# Tuning a nanobody against a BON domain-containing protein

The target is a BON domain-containing protein from Latescibacteria bacterium DG_63, possibly a single domain of it. The site combines a helix, neighbouring strands and the C-terminal loop, where lysines and arginines lie among hydrophobic side chains.

Target sequence: MSVEDYRINAQVRAALVRRWIDTSRLHVGTVNRVVYLNGVLCQTYRPRRDDAKDEINSMLSLIKKVEHDIKAIQGVRDVVFGLTNFKKRGGKWRVVARM

Starting nanobody: QVQLVESGGGSVQAGGSLRLSCAASGYTSATFLYGWFRQAPGKEREGVAALNTDDGTTYYADSVKGRFTVSLDNAKNTVYLQMNSLKPEDTALYYCAAAFNLDDGSLSEDDYDYWGQGTQVTVSA

Predicted complex (target, then binder):
């Protein structure tokens, strides 16, 4: 891991913490300025929602913000997601599991 | 997260009717898109009907419009495909599919994340 990759990785972890992401369910790696995010993306605390549509929209908002934050880190070339609860297709995020 | 089990397939003569059922279980409260697909031997799987449970919108392939009706029983978490005026060309393995749809209600299999095992429908002349 290069010094720049190490810095990027640390900044990614800080961005996740700022959004209350449960980092115990994620693996974060950076190679050649490409960020890899694998596992489950969820927050450490999430109040129950009575409306399932609101919950899905909230999850979609979260992943979009996380993606934006990571791509905004200086030096990041790309971000690759291997998430079990989200899938990206045709440039759009889809929720595939609630966890 | 979502399991789908199809039933109701069988053999019927042309002009007859069948109702397929798809029992959904697991995390179904956010399952807003259900679809029915079919695959005849030697052909690619094709979309037949779809239902967006959020707004009630239905979608049908041109080949089945007016003959097939998709519906949902929320209390049973069961999706139905009522197939009337069946033709030999409707012979296929029928699959139920589901997704947490917020934007798309389509007959493209790429829009679906969960699939059942399939139930066979055979329509004889």
């Amino acid at each position: 891991m290069s010094v720049e990759d190490y810095r990027i990785n640390a900044q990614v972890r800080a961005a996740l913490v700022r959004r209350w992401i449960d980092t115990s369910r994620l693996h974060v790696g950076t190679v050649n300025r490409v960020v890899y995010l694998n596992g489950v993306l969820c927050q450490t605390y999430r109040p129950r929602r009575d409306d399932a549509k609101d919950e899905i929209n909230s999850m979609l908002s979260l992943i979009k913000k996380v993606e934006h934050d990571i791509k905004a880190i200086q030096g990041v070339r790309d971000v690759v997601f291997g998430l079990t609860n989200f899938k990206k297709r045709g440039g759009k995020w889809r929720v595939v599991a609630r966890m | 997260q979502v399991q789908l089990v199809e039933s109701g397939g069988g053999s019927v003569q042309a002009g007859g009717s069948l109702r397929l059922s798809c029992a959904a279980s697991g995390y179904t409260s956010a399952t807003f898109l259900y679809g029915w697909f079919r695959q005849a031997p030697g052909k690619e799987r094709e979309g037949v009907a779809a239902l967006n449970t959020d707004d009630g919108t239905t979608y049908y392939a041109d080949s089945v419009k007016g003959r097939f009706t998709v519906s949902l029983d929320n209390a049973k978490n069961t999706v139905y495909l009522q197939m009337n005026s069946l033709k030999p060309e409707d012979t296929a393995l029928y699959y139920c599919a589901a997704a947490f749809n917020l934007d798309d209600g389509s007959l493209s299999e790429d829009d679906y994340d969960y699939w059942g095992q399939g139930t066979q429908v055979t329509v004889s002349a």

Nothing here is measured: all structures and outcomes are computed predictions. Residues are numbered sequentially along each chain, without an antibody scheme. Every mutation is in the binder, and each trial starts from the best design so far, called the template.

## CDR1 and its neighbouring loops

Trial 1 is T31I in CDR1. The starting nanobody has no reliable placement on the target, so T31 has no assignable contacts. The predicted interaction gains strength, and this variant becomes the template. I31 only grazes target K53, which does not explain the gain.

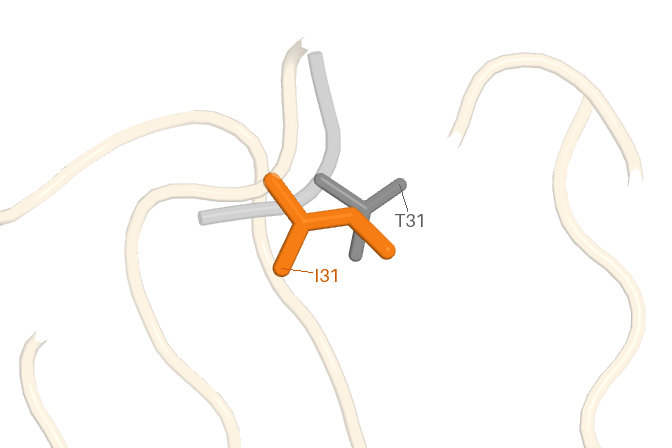
T31I, with no target residue near enough to draw; close-ups show old side chains in gray, new ones in orange and target residues in blue. Dashes in these pictures mark polar contacts in a single prediction; the description keeps to bonds found in a majority of the models.

Trial 2 is D110E in CDR3, where the aspartate rests against target R89 and hydrogen-bonds to it through the backbone. The variant is predicted to bind about as well as the template, which stays. E110 merely brushes target R89 and R94, suggesting that the original contacts are dispensable.

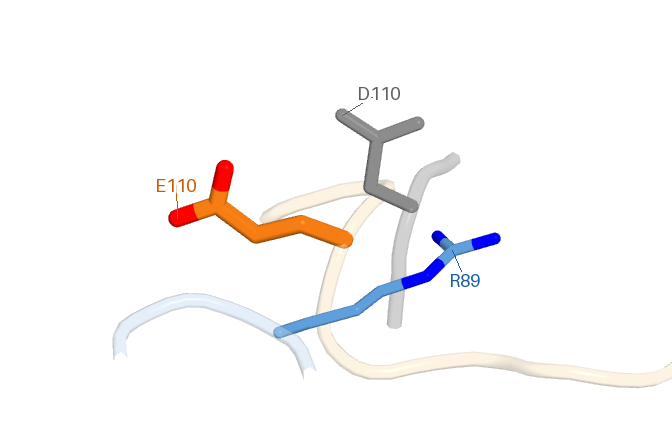
D110E beside target R89.

Trial 3 is S29H/A30L/T53M. In CDR1, S29 skims target A52 and K53 and A30 sits against target I56, while T53 in CDR2 hydrogen-bonds to target K53. The set appears to impair modelled binding and is dropped. No dependable complex emerges. Leucine may crowd the helix, or the missing hydroxyl at binder position 53 may matter.

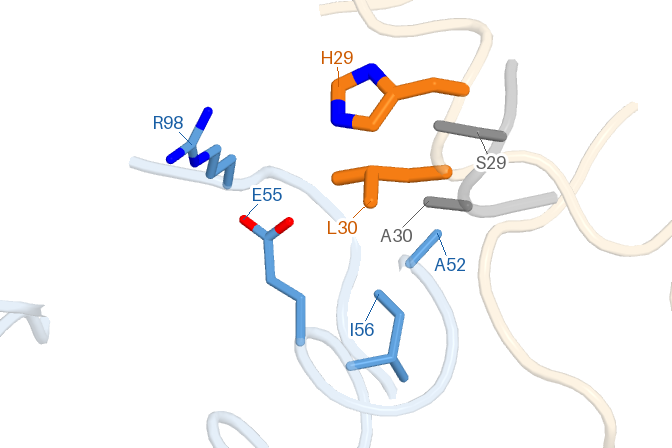
A30L and S29H with target A52, E55, I56 and R98.

## CDR3 along the target strand

Trial 4 is N52E/N101V/D103S. Binder N52 has no lasting contact, N101 lies against target R94 and hydrogen-bonds to the target V95 backbone, and D103 forms a salt bridge with that same arginine. With these mutations, binding is expected to fall sharply, so the template stays. The binder can no longer be placed reliably, perhaps because two polar links to the strand go at once.

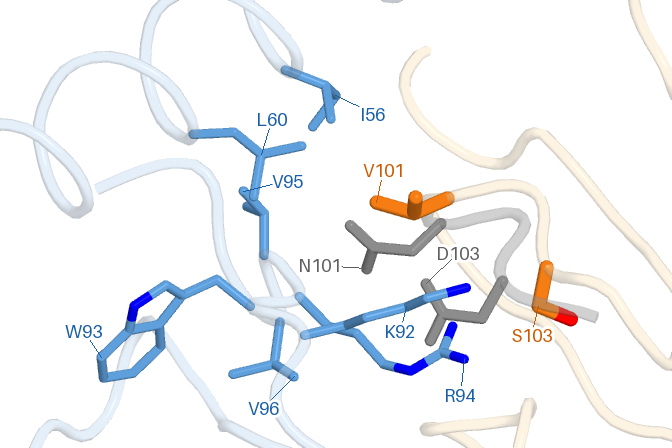
N101V and D103S near target W93, R94 and V95.

Trial 5 is F100Y, at a ring nestled against target I56, V95 and V96. The predicted interaction keeps roughly its strength, and the template is unchanged. Tyrosine holds the same contacts, and binder A30 also meets target A52. The hydrophobic patch seems to accept an added hydroxyl without rewarding it.

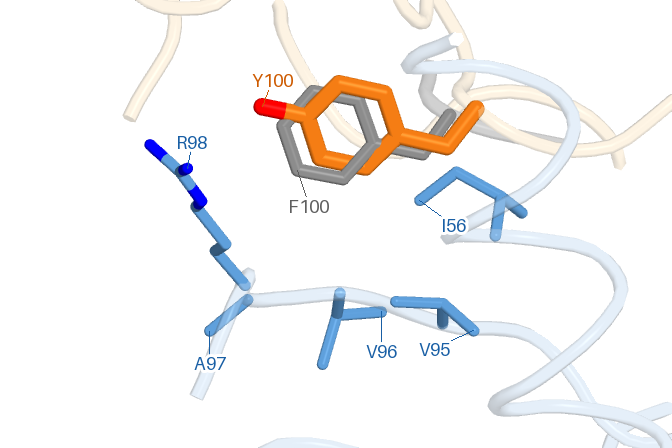
F100Y among target I56, V95 and V96.

Trial 6, D103Y, replaces the aspartate paired with target R94. The variant is much like the template in predicted binding and is not kept. Tyrosine lies against the arginine and hydrogen-bonds to it, which probably makes up for the salt bridge.

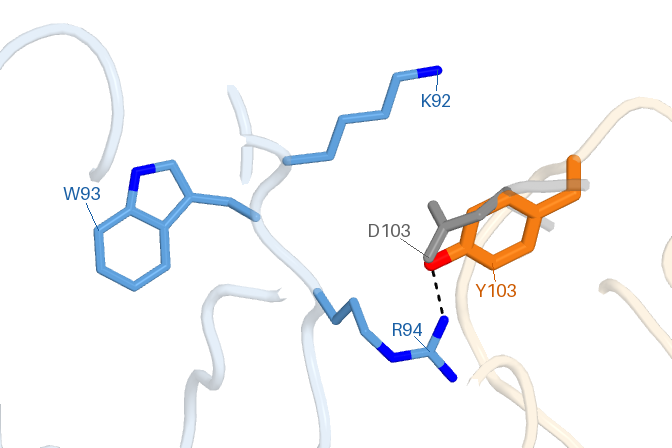
D103Y with target K92, W93 and R94.

Trial 7, N101Q, lengthens the amide that touches target R94 and bonds to the target V95 backbone. It appears to improve modelled binding and joins the template. Glutamine keeps both contacts and adds a hydrogen bond to the target W93 backbone. The extra methylene likely lets the amide, which both donates and accepts hydrogen bonds, engage the strand more fully.

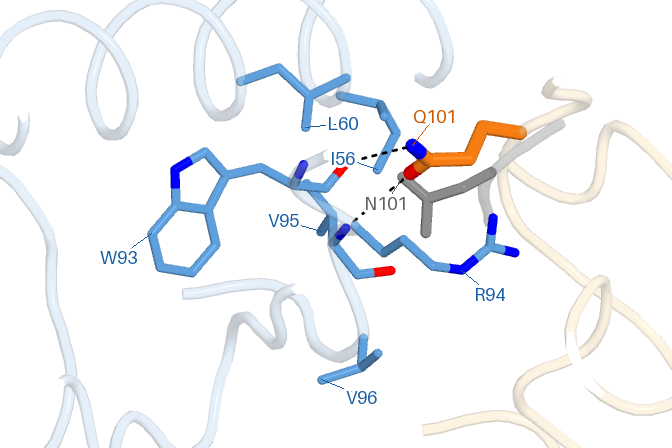
N101Q with target L60, W93, R94 and V95.

## Aromatic and acidic side chains at the interface

Trial 8 is I31L/F100L/Y114R. I31 grazes target K53, F100 covers target I56 and V95, and Y114 hydrogen-bonds to the target V96 backbone. If these mutations are applied, predicted binding drops steeply, so they are discarded. The placement becomes uncertain. Leucine may fill the patch poorly, and arginine adds positive charge near a basic surface, but neither effect is isolated.

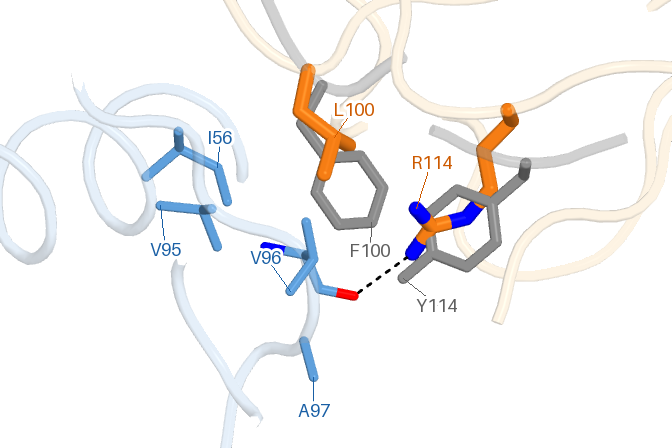
F100L and Y114R with target I56, V95, V96 and A97.

Trial 9 is D103G/D110S/Y114M. D103 pairs with target R94, and Y114 bonds to the target V96 backbone. D110 now has a salt bridge to target R89 alongside its packing and backbone bond. The computed interaction loses much of its strength, and the template stays. No convincing complex forms, plausibly because two acids facing arginines disappear together.

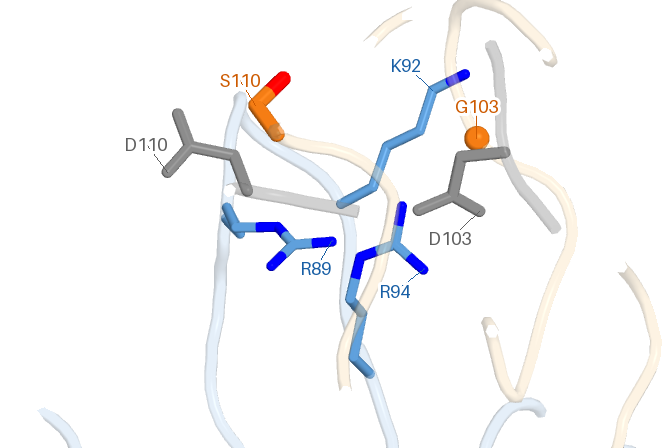
D110S and D103G with target R89, K92 and R94.

Trial 10 is F100L/D103K/Y112H. It alters the ring on target I56 and V95, the acid paired with target R94, and a tyrosine lightly touching target K87, R89 and R94. The variant is predicted to be a far weaker binder and is set aside. Its position on the target is unresolved. Lysine facing arginine could be repulsive, and losing the ring could add to the cost.

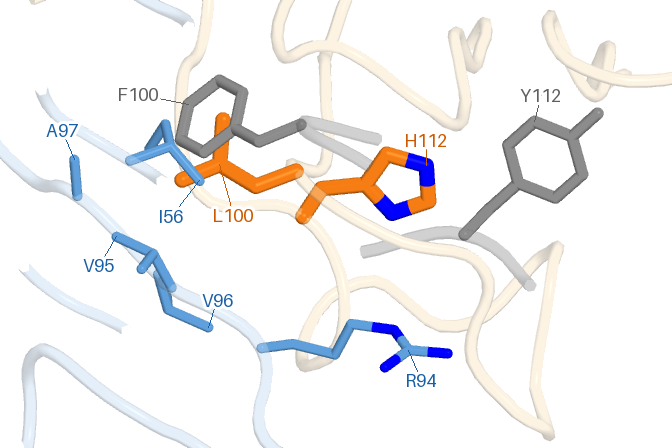
F100L and Y112H near target I56, R94 and V95.

Trial 11 is F32R/Y112E/Y114F. F32 leans on target K53, Y112 skims target K87, R89 and R94, and Y114 bonds to the target V96 backbone. The set appears to improve modelled binding greatly and becomes the template.

E112 makes a backbone hydrogen bond to target R89, F114 rests on target V96, and R32 lies against target K53 despite their like charges. Binder Q101 now reaches target L60, and binder D113 settles against target R94. Lost are the T53 bond to target K53, the D104 salt bridge to target K92 and the D110 packing against target R89. A better-seated, more acidic CDR3 may explain the gain, though no single mutation can take the credit.

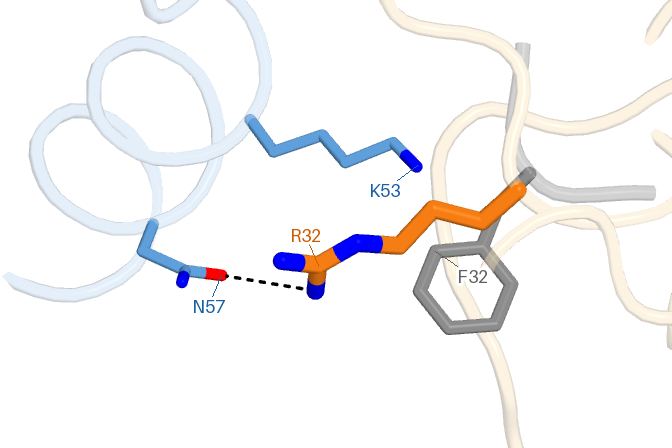
F32R beside target K53 and N57.

## The CDR1 edge and the surroundings of target R94

Trial 12 is Y27D/D104N/D111E. Y27 contacts target A52 and R98 and hydrogen-bonds to target E55, D104 has no persistent partner, and D111 makes a backbone hydrogen bond to target R94. With these changes, predicted binding stays about flat, and the template stands. D27 forms a salt bridge with target R98, N104 remains free and E111 keeps the backbone bond. Binder S29 and A30 also engage target R98, while A30 leaves target I56 and binder Q1 leaves target A97. The gains and losses seem to cancel.

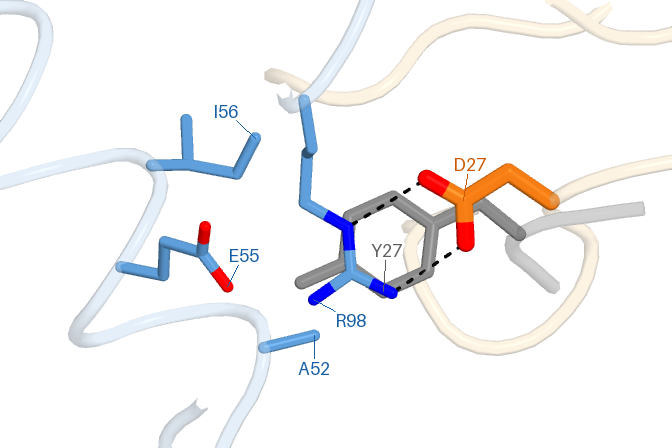
Y27D with target A52, E55, I56 and R98.

Trial 13 is D111E alone, at the residue whose backbone bonds to target R94. The modelled interaction holds about the same strength, so the template stays. The bond survives, as is reasonable for a main-chain contact.

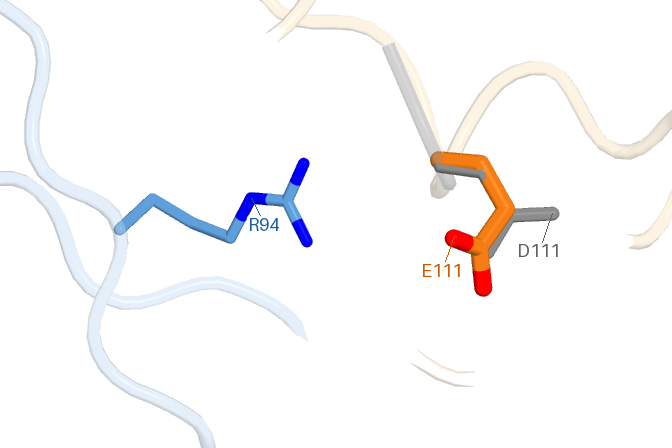
D111E beside target R94.

Trial 14 is S29R/A99S/D111E. S29 brushes target A52 and K53, A99 grazes target R94, and D111 has its backbone bond to that arginine. The variant is essentially no different in predicted binding and is not adopted. R29 only skims target D50, A52 and K53, S99 hydrogen-bonds to target R94, and E111 retains its bond. The new hydrogen bond may just repay the cost of displacing water.

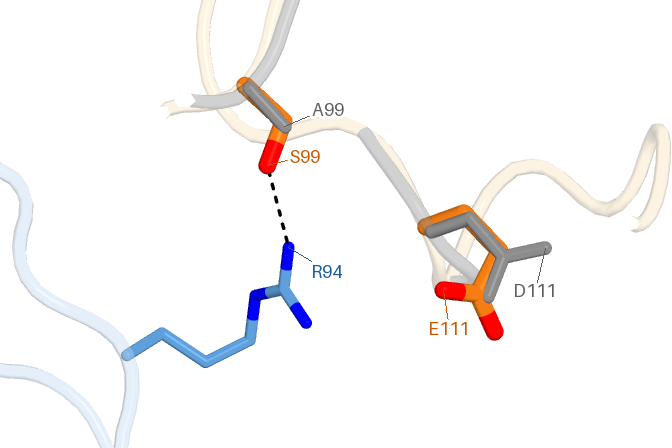
D111E and A99S around target R94.

Trial 15 is Y27D alone, removing the tyrosine that meets target A52, E55 and R98. It appears to have little effect on modelled binding and is not carried forward. The salt bridge to target R98 and the surrounding shifts of trial 12 recur, suggesting that charge pairing can stand in for the ring.

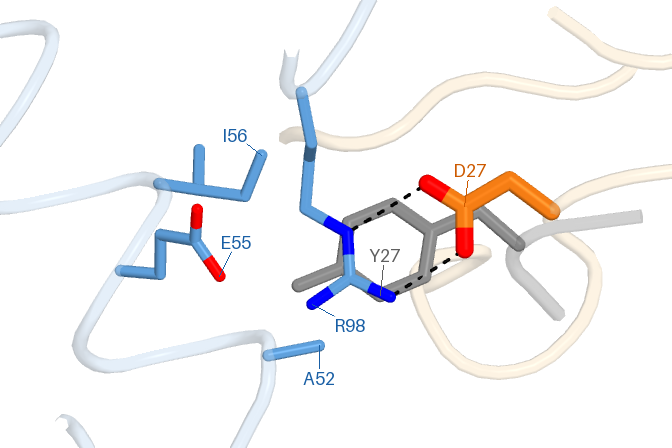
Y27D near target A52, E55, I56 and R98.

Trial 16 is A99S alone, at the alanine just touching target R94. With serine there, binding is expected to stay level, and the template remains. S99 hydrogen-bonds to the arginine, and binder T53 regains its bond to target K53. Added hydrogen bonds need not pay, perhaps because water satisfies these groups equally well.

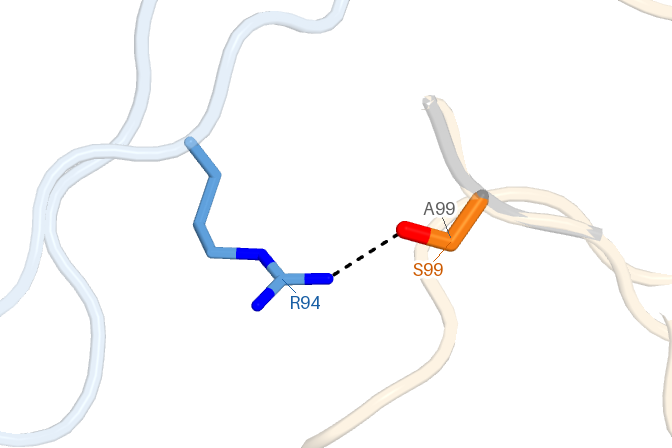
A99S beside target R94.

## The target helix and its junction with the strand

Trial 17, Q101S, shortens the side chain that lies against target L60 and R94 and bonds to the backbone of target W93 and V95. The predicted interaction loses strength, so glutamine stays. Serine only brushes target R94 and V95. Binder D113 loses its salt bridge to target R89, although binder D110 returns against that arginine and binder T53 bonds to target K53. Serine is probably too short to bond to the strand, which fits glutamine also outperforming asparagine.

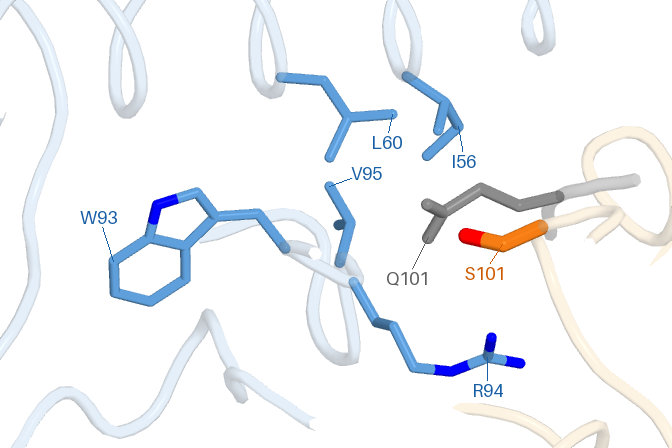
Q101S with target L60, W93, R94 and V95.

Trial 18 is A30I/I31F/F100L. A30 touches target I56, I31 grazes target K53, and F100 covers target I56, V95 and V96. The variant is a much weaker binder in the prediction and is dropped. It has no trustworthy placement. Every set containing F100L fares this way, which casts suspicion on losing the ring, but added bulk in CDR1 could also contribute.

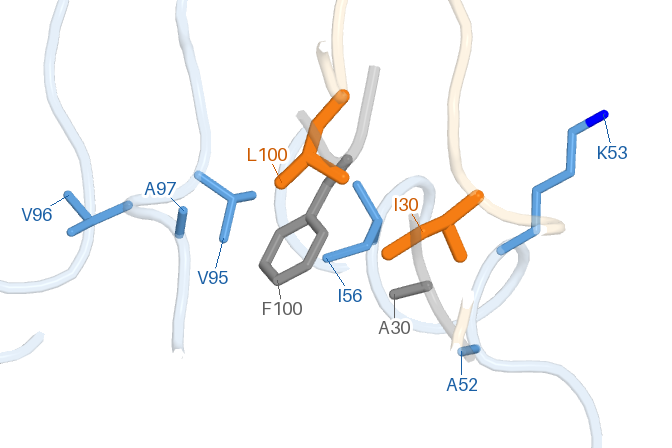
F100L and A30I near target K53, I56, V95 and V96.

Trial 19 is Y27L/S29G/D111Y. Y27 meets target A52, E55 and R98, S29 skims target A52 and K53, and D111 bonds through its backbone to target R94. The set appears to impair modelled binding severely, leaving the template in place. With no reliable complex, contacts cannot identify the cause. Glycine may loosen CDR1, leucine lacks a polar group for target R98, and tyrosine removes an acid from CDR3.

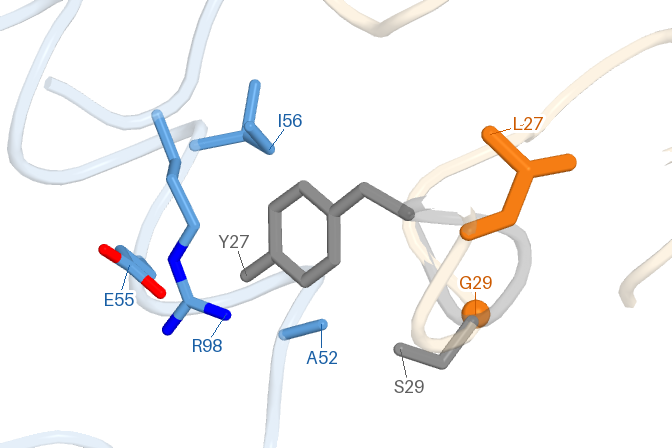
Y27L and S29G, laid onto the template's pose, with target A52, E55, I56 and R98.

## The interface as a whole

The best design is the trial 11 variant, which carries T31I/F32R/N101Q/Y112E/Y114F. It is predicted to bind far better than the start, with moderate confidence in the interface.

Final nanobody: QVQLVESGGGSVQAGGSLRLSCAASGYTSAIRLYGWFRQAPGKEREGVAALNTDDGTTYYADSVKGRFTVSLDNAKNTVYLQMNSLKPEDTALYYCAAAFQLDDGSLSEDDEDFWGQGTQVTVSA

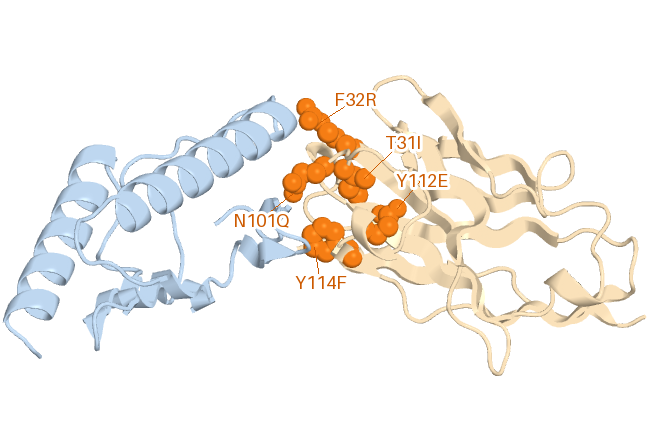
The final complex, with the target pale blue, the binder pale orange and side chains that differ from the start as orange spheres.

The predictions favor an interface carried by CDR3. The clearest preference is glutamine at binder position 101, long enough to bond to the backbone of target W93 and V95. Position 100 suits an aromatic ring, phenylalanine or tyrosine, over target I56, V95 and V96, with binder F114 also covering that last valine. An acidic stretch faces target R89 and R94: binder D103 and D113 supply salt bridges, while D110, D111 and E112 make backbone hydrogen bonds.

Along the helix, isoleucine is favored over threonine at binder position 31, for unclear reasons. The small binder A30 fits against target I56, and binder R32 and D54 meet target K53, the aspartate through a salt bridge. Binder positions 27 and 103 each accept tyrosine or aspartate beside a target arginine.

The predictions argue against shortening Q101. Less certainly, since the evidence comes from combined mutations, they also disfavor leucine at 100, bulk at 30, new positive charges in CDR3 and removing several of its polar contacts at once.